# Side-chain substitutions in a minibinder against a Branchiostoma EF-hand protein

Target sequence: MSASCFPFEQTIVAPPRGVTEQERRMIAAAFHEYDAGQKGYLNREDVKVATVSLFGYKPSKFEVDQVFKNATEVNGEHVLELDPFIKVMSSKMVAQDKDEEIRQVFLAFDTHCRGFLTLDDLLRACSQVAPHIPRHRMEAAFREVDSDGDSRVSYRDFEYMMKYSLDDRM

Starting binder sequence: DAIEGLEIAVRLLQDALEDEDGSTKTFRVLAFILRMELRFFEREVEDEDDDEDEEEREERLELYEEAFEALYKYRKKIEEQ

The predicted pose of the binder on its target:
């Protein structure tokens, strides 16, 4: 397998599970740790530090802007209370679990490292693990992933389909 | 038929996960197929008549729950490796 086959952009996939109780407690603990003065909310700088604490990386301006998209306002400052904070951070934690999985699934189909999938790639992989699945089901699956209909599914197209959780479509 | 497609996908993934010799590639391909069959299943349910038999509804809900349980076991298996 060659790492050069993959685009470096990461996406979020919403799996069927939510966070565990321990994960939820970790998120709540981070909120309380950075809520100086126990005001019941975090400002923008607090959220940056909490993100480093929970995920080990410094969030981009875009990421923080998205976190505060629907935030309430106190004294002219956008702030995030506990419940919205848990909701946002839970989503990020679940999505982080999926980034490597999306890449590995794409690699399972793109054995020639061309950076895109064809219907033949899906059929080949399926014939190896589940030969009795009807071809028309795999054709339907390919059509679902091939959103622009050009008969080639790039990693970005695949990632987009995997990123759009069933929840967003429901 | 989306119900049959999902039943097959669930069975295949469950059987593969119970086989201690199963490969990670096999799990990933089957899990992808299951996710796609779930998408088809959910779309078909949204389009169905509200007059459906309650017993049929319960059967579909049970299948839906089995699919998610299989995906949960899949994820735990992948995380162990």
């Amino acid at each position: 397998m060659s790492a050069s086959c993959f685009p470096f952009e990461q996406t979020i996939v919403a799996p069927p599970r939510g966070v565990t109780e321990q994960e939820r407690r970790m998120i709540a603990a981070a909120f309380h740790e950075y809520d100086a003065g126990q005001k019941g909310y975090l400002n923008r700088e607090d959220v940056k530090v909490a993100t480093v604490s929970l995920f080990g990386y410094k969030p981009s301006k875009f990421e923080v802007d998205q976190v505060f998209k629907n935030a309430t306002e106190v004294n002219g400052e956008h702030v995030l209370e506990l419940d919205p904070f848990i909701k946002v951070m839970s989503s990020k934690m679940v999505a982080q679990d999926k980034d490597e999985e999306i890449r590995q699934v794409f690699l399972a189909f793109d054995t020639h490292c061309r950076g895109f999938l064809t219907l033949d790639d899906l059929l080949r992989a399926c014939s190896q693990v589940a030969p009795h699945i009807p071809r028309h089901r795999m054709e339907a699956a390919f059509r679902e992933v091939d959103s622009d209909g050009d008969s080639r599914v790039s990693y970005r197209d695949f990632e987009y389909m995997m990123k759009y959780s069933l929840d967003d479509r429901m | 038929d989306a119900i049959e497609g999902l039943e097959i996908a669930v069975r295949l993934l469950q059987d593969a996960l119970e086989d201690e010799d199963g490969s990670t590639k096999t799990f990933r391909v089957l899990a992808f197929i299951l996710r796609m069959e779930l998408r088809f299943f959910e779309r078909e349910v949204e389009d169905e008549d509200d007059d459906e038999d309650e017993e049929e509804r319960e059967e579909r809900l049970e299948l839906y729950e089995e699919a998610f349980e299989a995906l949960y076991k899949y994820r735990k298996k992948i995380e162990e490796q």

The target was EF-hand calcium-binding domain-containing protein 11-like isoform X1 from Branchiostoma, possibly a single domain of it. Its largely helical site combined a hydrophobic surface, including Phe109, Val129, Ile133, Met138, Phe158 and Met161, with the charged residues Glu101, Arg137 and Glu144. The binder, an 81-residue protein of three helices, initially met this site mainly through helix 2.

Structures and binding changes were computed, not measured, with each outcome reflecting how a prediction model rated the variant's interface. Each trial modified the best design so far, called the baseline, and was compared with it. All substitutions were in the binder.

## Trial 1: Glu37 to Ala and Arg43 to Asp

This pair was predicted to bind far more weakly than the starting design. On helix 2, Glu37 had formed a salt bridge with target Arg137, and Arg43 another with target Glu144. The variant could not be placed reliably, plausibly because alanine removed one charge pair and aspartate made the other repulsive.

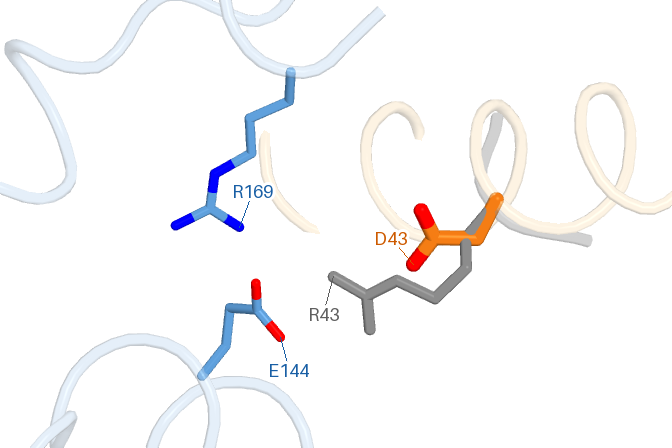
Arg43 (gray) to Asp (orange), overlaid on the baseline pose, with target Glu144 and Arg169 (blue). These views use one predicted model apiece and draw its polar contacts as dashes; the description keeps to bonds found in a majority of the models.

## Trial 2: Arg35 to Val, Glu37 to Gln, Glu42 to Asp and Glu46 to Asp

With these substitutions, the modelled interface deteriorated sharply. Arg35 had rested against target Met162 and Glu37 had paired with target Arg137, whereas Glu42 and Glu46 had no consistent partners. No dependable binding arrangement emerged, and the trial could not separate the four effects.

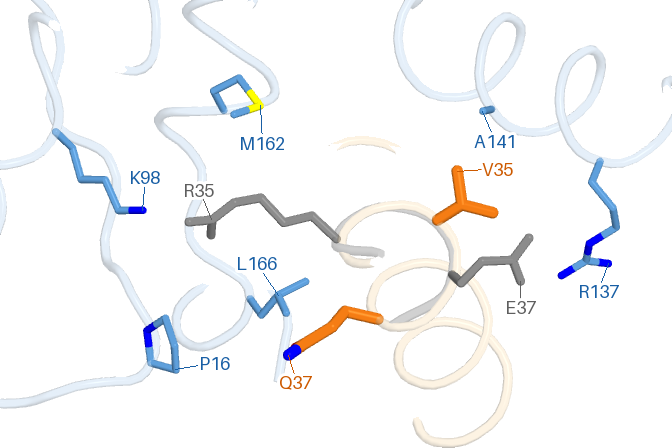
Arg35 to Val and Glu37 to Gln, overlaid on the baseline pose, with target Arg137 and Met162.

## Trial 3: Glu37 to Gln

Alone, Glu37 to Gln scored far below the baseline. Glutamine has nearly the shape of glutamate but no charge, so the lost salt bridge to target Arg137 probably explained why no reliable complex was predicted. Losing this charge could also have sufficed for both preceding results.

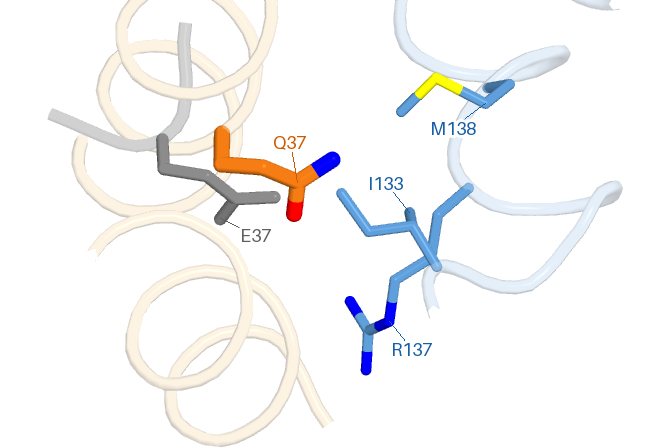
Glu37 to Gln, with target Ile133, Arg137 and Met138.

## Trial 4: Gly5 to Tyr

Gly5 to Tyr was expected to enhance affinity and entered the baseline. The glycine, on helix 1, had made no lasting contact, whereas tyrosine lay against target Pro134, His136 and Arg137. Binder Leu12 also gained contact with target Ala130. The ring probably helped by covering unused surface, and replacing a flexible glycine may have steadied the helix.

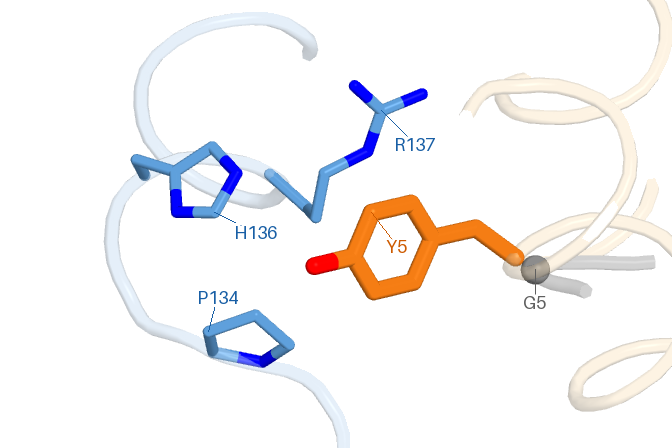
Gly5 to Tyr, with target Pro134, His136 and Arg137.

## Trial 5: Ala9 to Phe, Met36 to Val, Phe40 to Met and Tyr64 to Arg

The modelled interface improved with this set, and all four substitutions were carried forward. The binder shifted, and Phe9 reached target Ala130, Ile133 and Met138, where alanine had made no stable contact. Val36 retained the methionine's partners and added target Val145, Met40 kept those of the phenylalanine, and position 64 stayed out of the interface. Elsewhere, Tyr5 gained target Ile133 and Phe32 gained target Val145, while Leu12 lost its hold on target Ala130. The new packing at position 9 was a plausible contributor, although this trial did not isolate it.

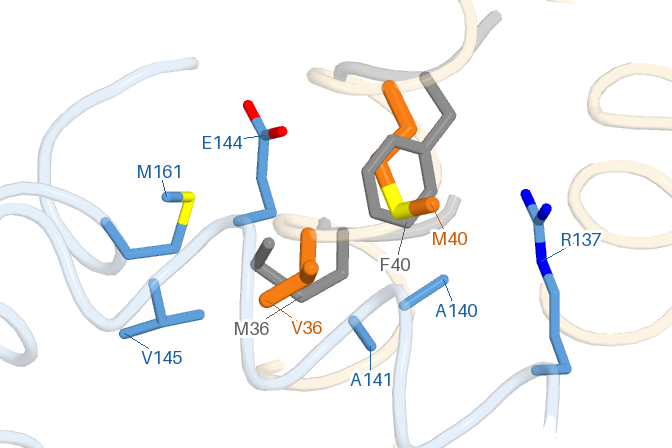
Met36 to Val and Phe40 to Met, with target Ala140, Ala141, Glu144, Val145 and Met161.

## Trial 6: Phe9 to Arg, Phe32 to Leu, Ile33 to Ala and Arg39 to His

Together, these substitutions were expected to reduce affinity greatly. Phe9, Phe32 and Ile33 had covered hydrophobic target residues, including Phe109, Leu122, Ile133 and Met138, while Arg39 had paired with target Glu144. The variant had no trustworthy placement. Introducing a charge on this surface while shrinking two nonpolar side chains probably undermined the packing.

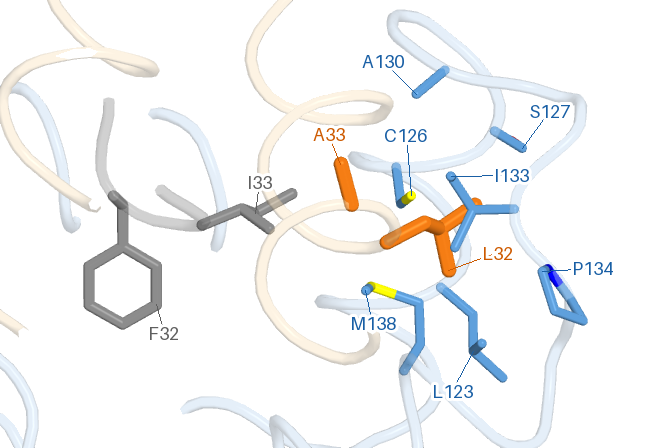
Phe32 to Leu and Ile33 to Ala, overlaid on the baseline pose, with target Cys126, Ile133 and Met138.

## Trial 7: Ala2 to Asp, Phe32 to Arg, Leu38 to Phe and Ile78 to Met

This combination scored far below the baseline. Phe32 had sat among target Phe109, Val145, Phe158, Met161 and Met162. Ala2 had only grazed target Arg137, Ile78 had touched target Glu101, and Leu38 had no regular partner. Arginine is costly to bury in a nonpolar pocket, making position 32 the likeliest cause, though the variant's own contacts were too uncertain to read.

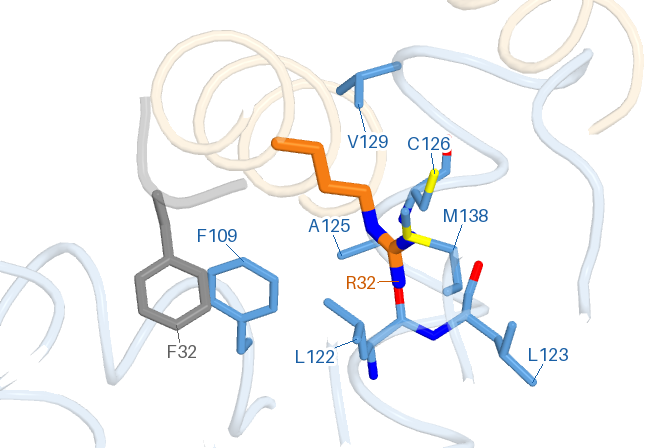
Phe32 to Arg, overlaid on the baseline pose, with target Phe109, Leu122, Cys126 and Met138.

## Trial 8: Leu12 to Tyr and Leu30 to Met

With both leucines replaced, the binder was predicted to bind more weakly. Tyr12 pressed against target Ala130, which leucine had only brushed, and Met30 preserved the contact with target Val129. The contacts did not explain the decline.

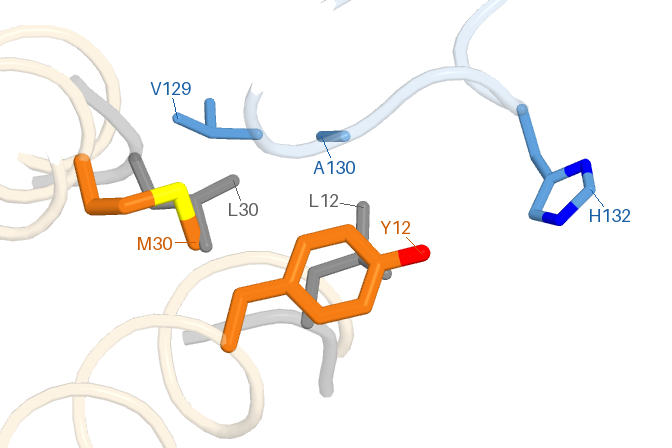
Leu12 to Tyr and Leu30 to Met, with target Val129, Ala130 and His132.

## Trial 9: Tyr5 to Val, Thr26 to Leu, Arg28 to Ser and Arg35 to Phe

The modelled interface deteriorated severely under these substitutions. Tyr5 had covered target Ile133, Pro134 and Arg137, and Arg28 had formed a salt bridge with target Glu101. Thr26 and Arg35 had met target Val129 and Met162, respectively. The complex became uncertain, perhaps through loss of the ring and the salt bridge, although the other two changes could have contributed.

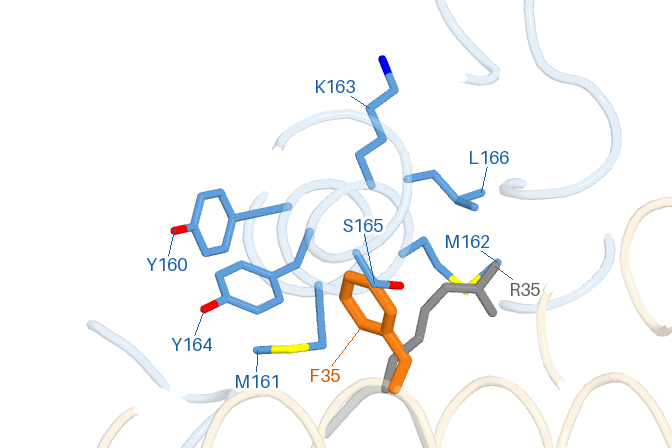
Arg35 to Phe, overlaid on the baseline pose, with target Met161, Met162 and Leu166.

## Trial 10: Arg39 to Tyr

Arg39 to Tyr scored level with the baseline and was not retained. Tyrosine gave up the salt bridge to target Glu144 but still lay against target Met161 and Tyr164. As the binder shifted, Glu79 gained a hydrogen bond to the backbone of target Arg17, and Val36 lost contact with Glu144. The salt bridge appeared either dispensable or offset by the new contacts.

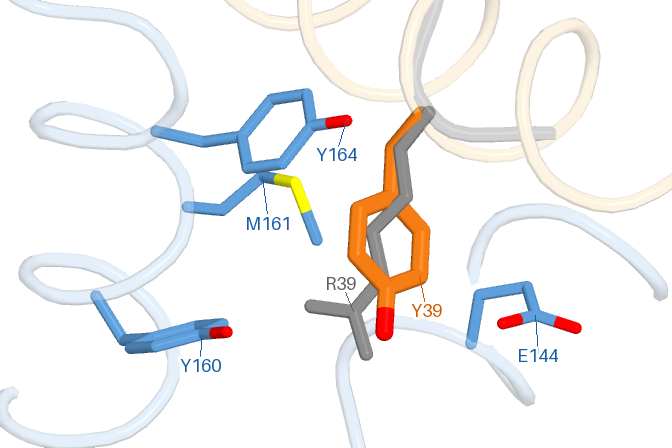
Arg39 to Tyr, with the baseline overlaid on the new pose, beside target Glu144, Met161 and Tyr164.

## Trial 11: Phe68 to Met and Arg75 to Glu

This variant was predicted to bind more tightly and became the baseline. On helix 3, Met68 lost the phenylalanine's contact with target Ser165, position 75 had no persistent partner before or after, and Tyr74 gained packing against target Glu101. These contacts explained little. In the starting design, Arg75 had paired with target Asp97 but also lain near the positive target residues Arg17 and Lys98, so reversing its charge may have eased repulsion. Neither substitution was tested alone.

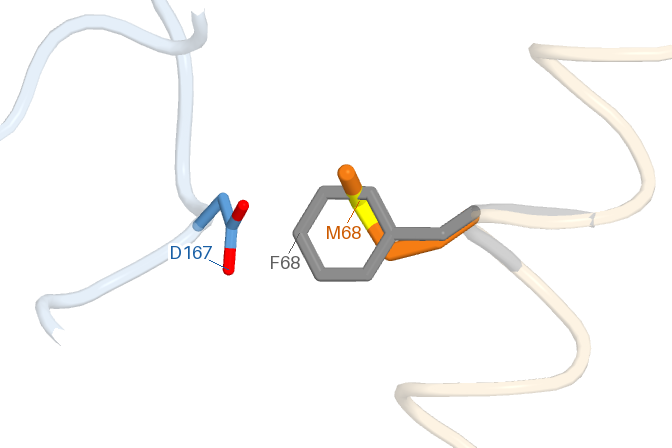
Phe68 to Met, with the previous baseline overlaid on the new pose, beside target Asp167.

## Trial 12: Phe9 to Asn

Phe9 to Asn was expected to reduce affinity. The ring had rested on target Ile133 and Met138, whereas the smaller, polar asparagine scarcely reached Ile133. Binder Tyr5 also lost its contact with Ile133, although Leu12 gained one with target His132. This suggested that the patch favored a large hydrophobic side chain at position 9.

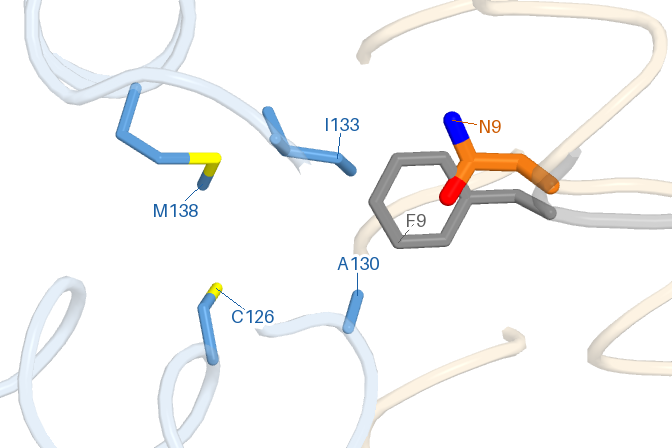
Phe9 to Asn, with target Cys126, Ala130, Ile133 and Met138.

## Trial 13: Leu17 to Ile

Leu17 to Ile left predicted binding essentially unchanged, and the baseline stood. Neither side chain engaged the target consistently from this helix 1 position, so exchanging the isomers presumably mattered little.

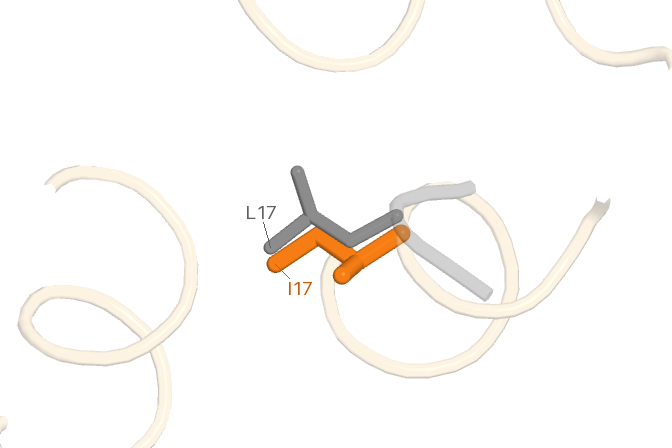
Leu17 to Ile, with no target residue near enough to draw.

## Trial 14: Phe9 to Met, Arg28 to Met, Phe32 to Met and Glu65 to Lys

Far weaker binding was predicted for this set. It removed the rings facing target Ile133 and Phe109, along with the charge that paired Arg28 with target Glu101; Glu65 had lain outside the interface. No convincing complex resulted. Flexible methionines may have been poor replacements for the rings, the charge or both.

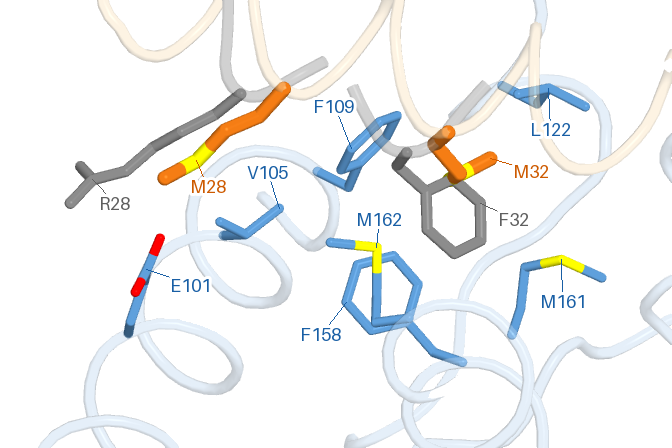
Phe32 to Met and Arg28 to Met, with target Glu101, Val105, Phe109 and Phe158.

## Trial 15: Tyr5 to Gln and Arg35 to Ala

This pair scored below the baseline. Gln5 formed a hydrogen bond to target Arg137 but lost the tyrosine's packing against target Ile133 and Pro134. Ala35 lost the arginine's packing and backbone hydrogen bond at target Met162, only skimming nearby residues. The losses apparently outweighed both the new bond and a contact gained between Leu12 and target Ile133.

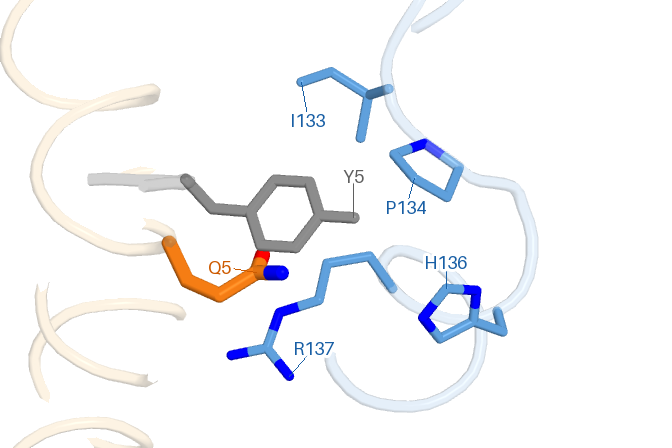
Tyr5 to Gln, with target Ile133, Pro134, His136 and Arg137.

## Trial 16: Lys25 to Arg

Lys25 to Arg made no appreciable difference to expected affinity and was not kept. Lysine had leaned on target Ala108, whereas arginine formed hydrogen bonds to its backbone and to target Gln128. Such bonds compete with water, which may have limited their benefit.

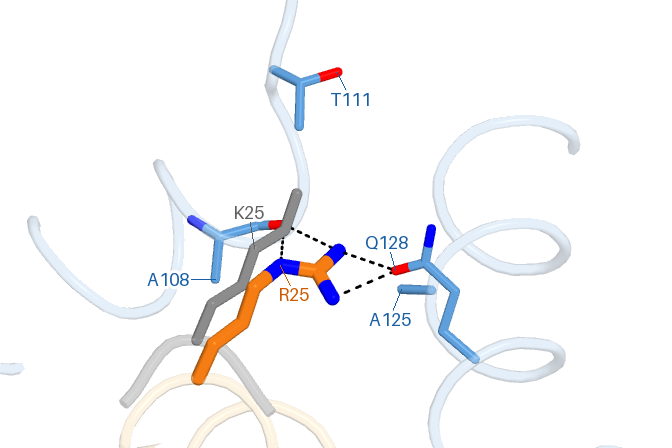
Lys25 to Arg, with target Ala108 and Gln128.

## Trial 17: Gly22 to Ala

Gly22 to Ala scored about the same as the baseline, which remained in place. This loop position had no stable target contact in either form. Binder Tyr74 lost its packing against target Glu101 at no evident cost.

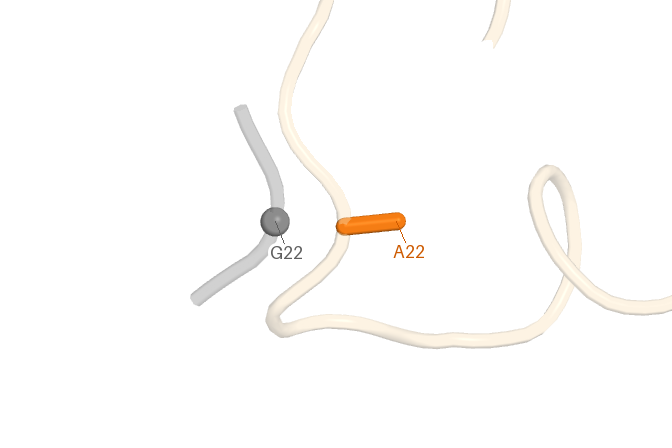
Gly22 to Ala, with no target residue within drawing range.

## Trial 18: Ala2 to Asp and Ile8 to Leu

The modelled interface neither improved nor deteriorated noticeably with this pair, which was not adopted. Asp2 turned a marginal contact with target Arg137 into a salt bridge, Leu8 only brushed target Ile133, much as isoleucine had, and Glu46 gained contact with target Arg169. Arg137 already had acidic partners in the binder, so another may have added little.

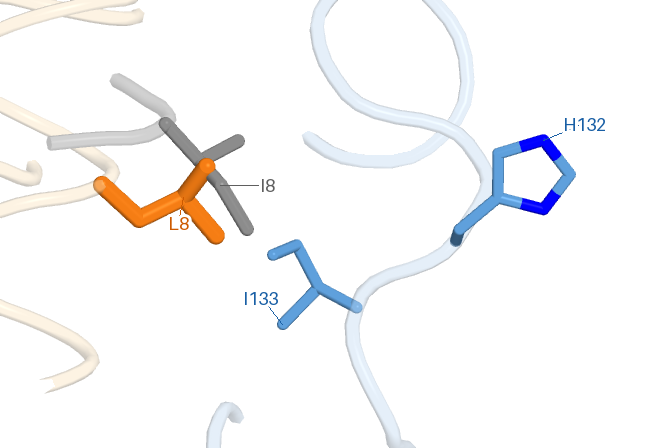
Ile8 to Leu, with target His132 and Ile133.

## The resulting design and the target's preferences

The best design came from trial 11 and carried Gly5 to Tyr, Ala9 to Phe, Met36 to Val, Phe40 to Met, Tyr64 to Arg, Phe68 to Met and Arg75 to Glu. It scored far above the starting design, with a confidently predicted interface.

Final binder sequence: DAIEYLEIFVRLLQDALEDEDGSTKTFRVLAFILRVELRMFEREVEDEDDDEDEEEREERLELREEAMEALYKYEKKIEEQ

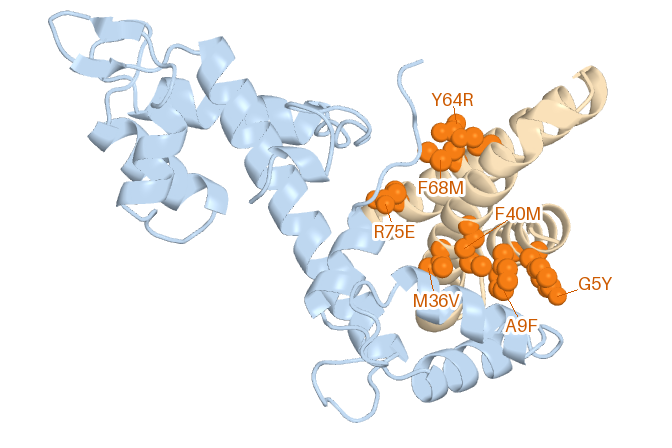
The final complex, with the target pale blue, the binder pale orange and side chains differing from the start as orange spheres.

The predictions favored a hydrophobic face on helix 2, with Phe32 against target Phe109 and Phe158, supported by Val29, Ile33, Val36 and Met40. Large rings on helix 1 extended that face, Tyr5 over target Pro134 and Phe9 over target Ile133 and Met138. Complementary charges bordered it. The clearest preference was for a negative charge at position 37 opposite target Arg137, while Arg28 and Arg43, opposite target Glu101 and Glu144, were only changed in groups.

The predictions disfavored neutralizing Glu37 or placing a small polar residue at position 9, as well as every combination that replaced Tyr5, Arg28, Phe32 or Arg35. Extra polar bonds at the edge brought no clear gain. Overall, they favored bulky nonpolar coverage of the target's hydrophobic surface, with the salt bridge from Glu37 to target Arg137 intact.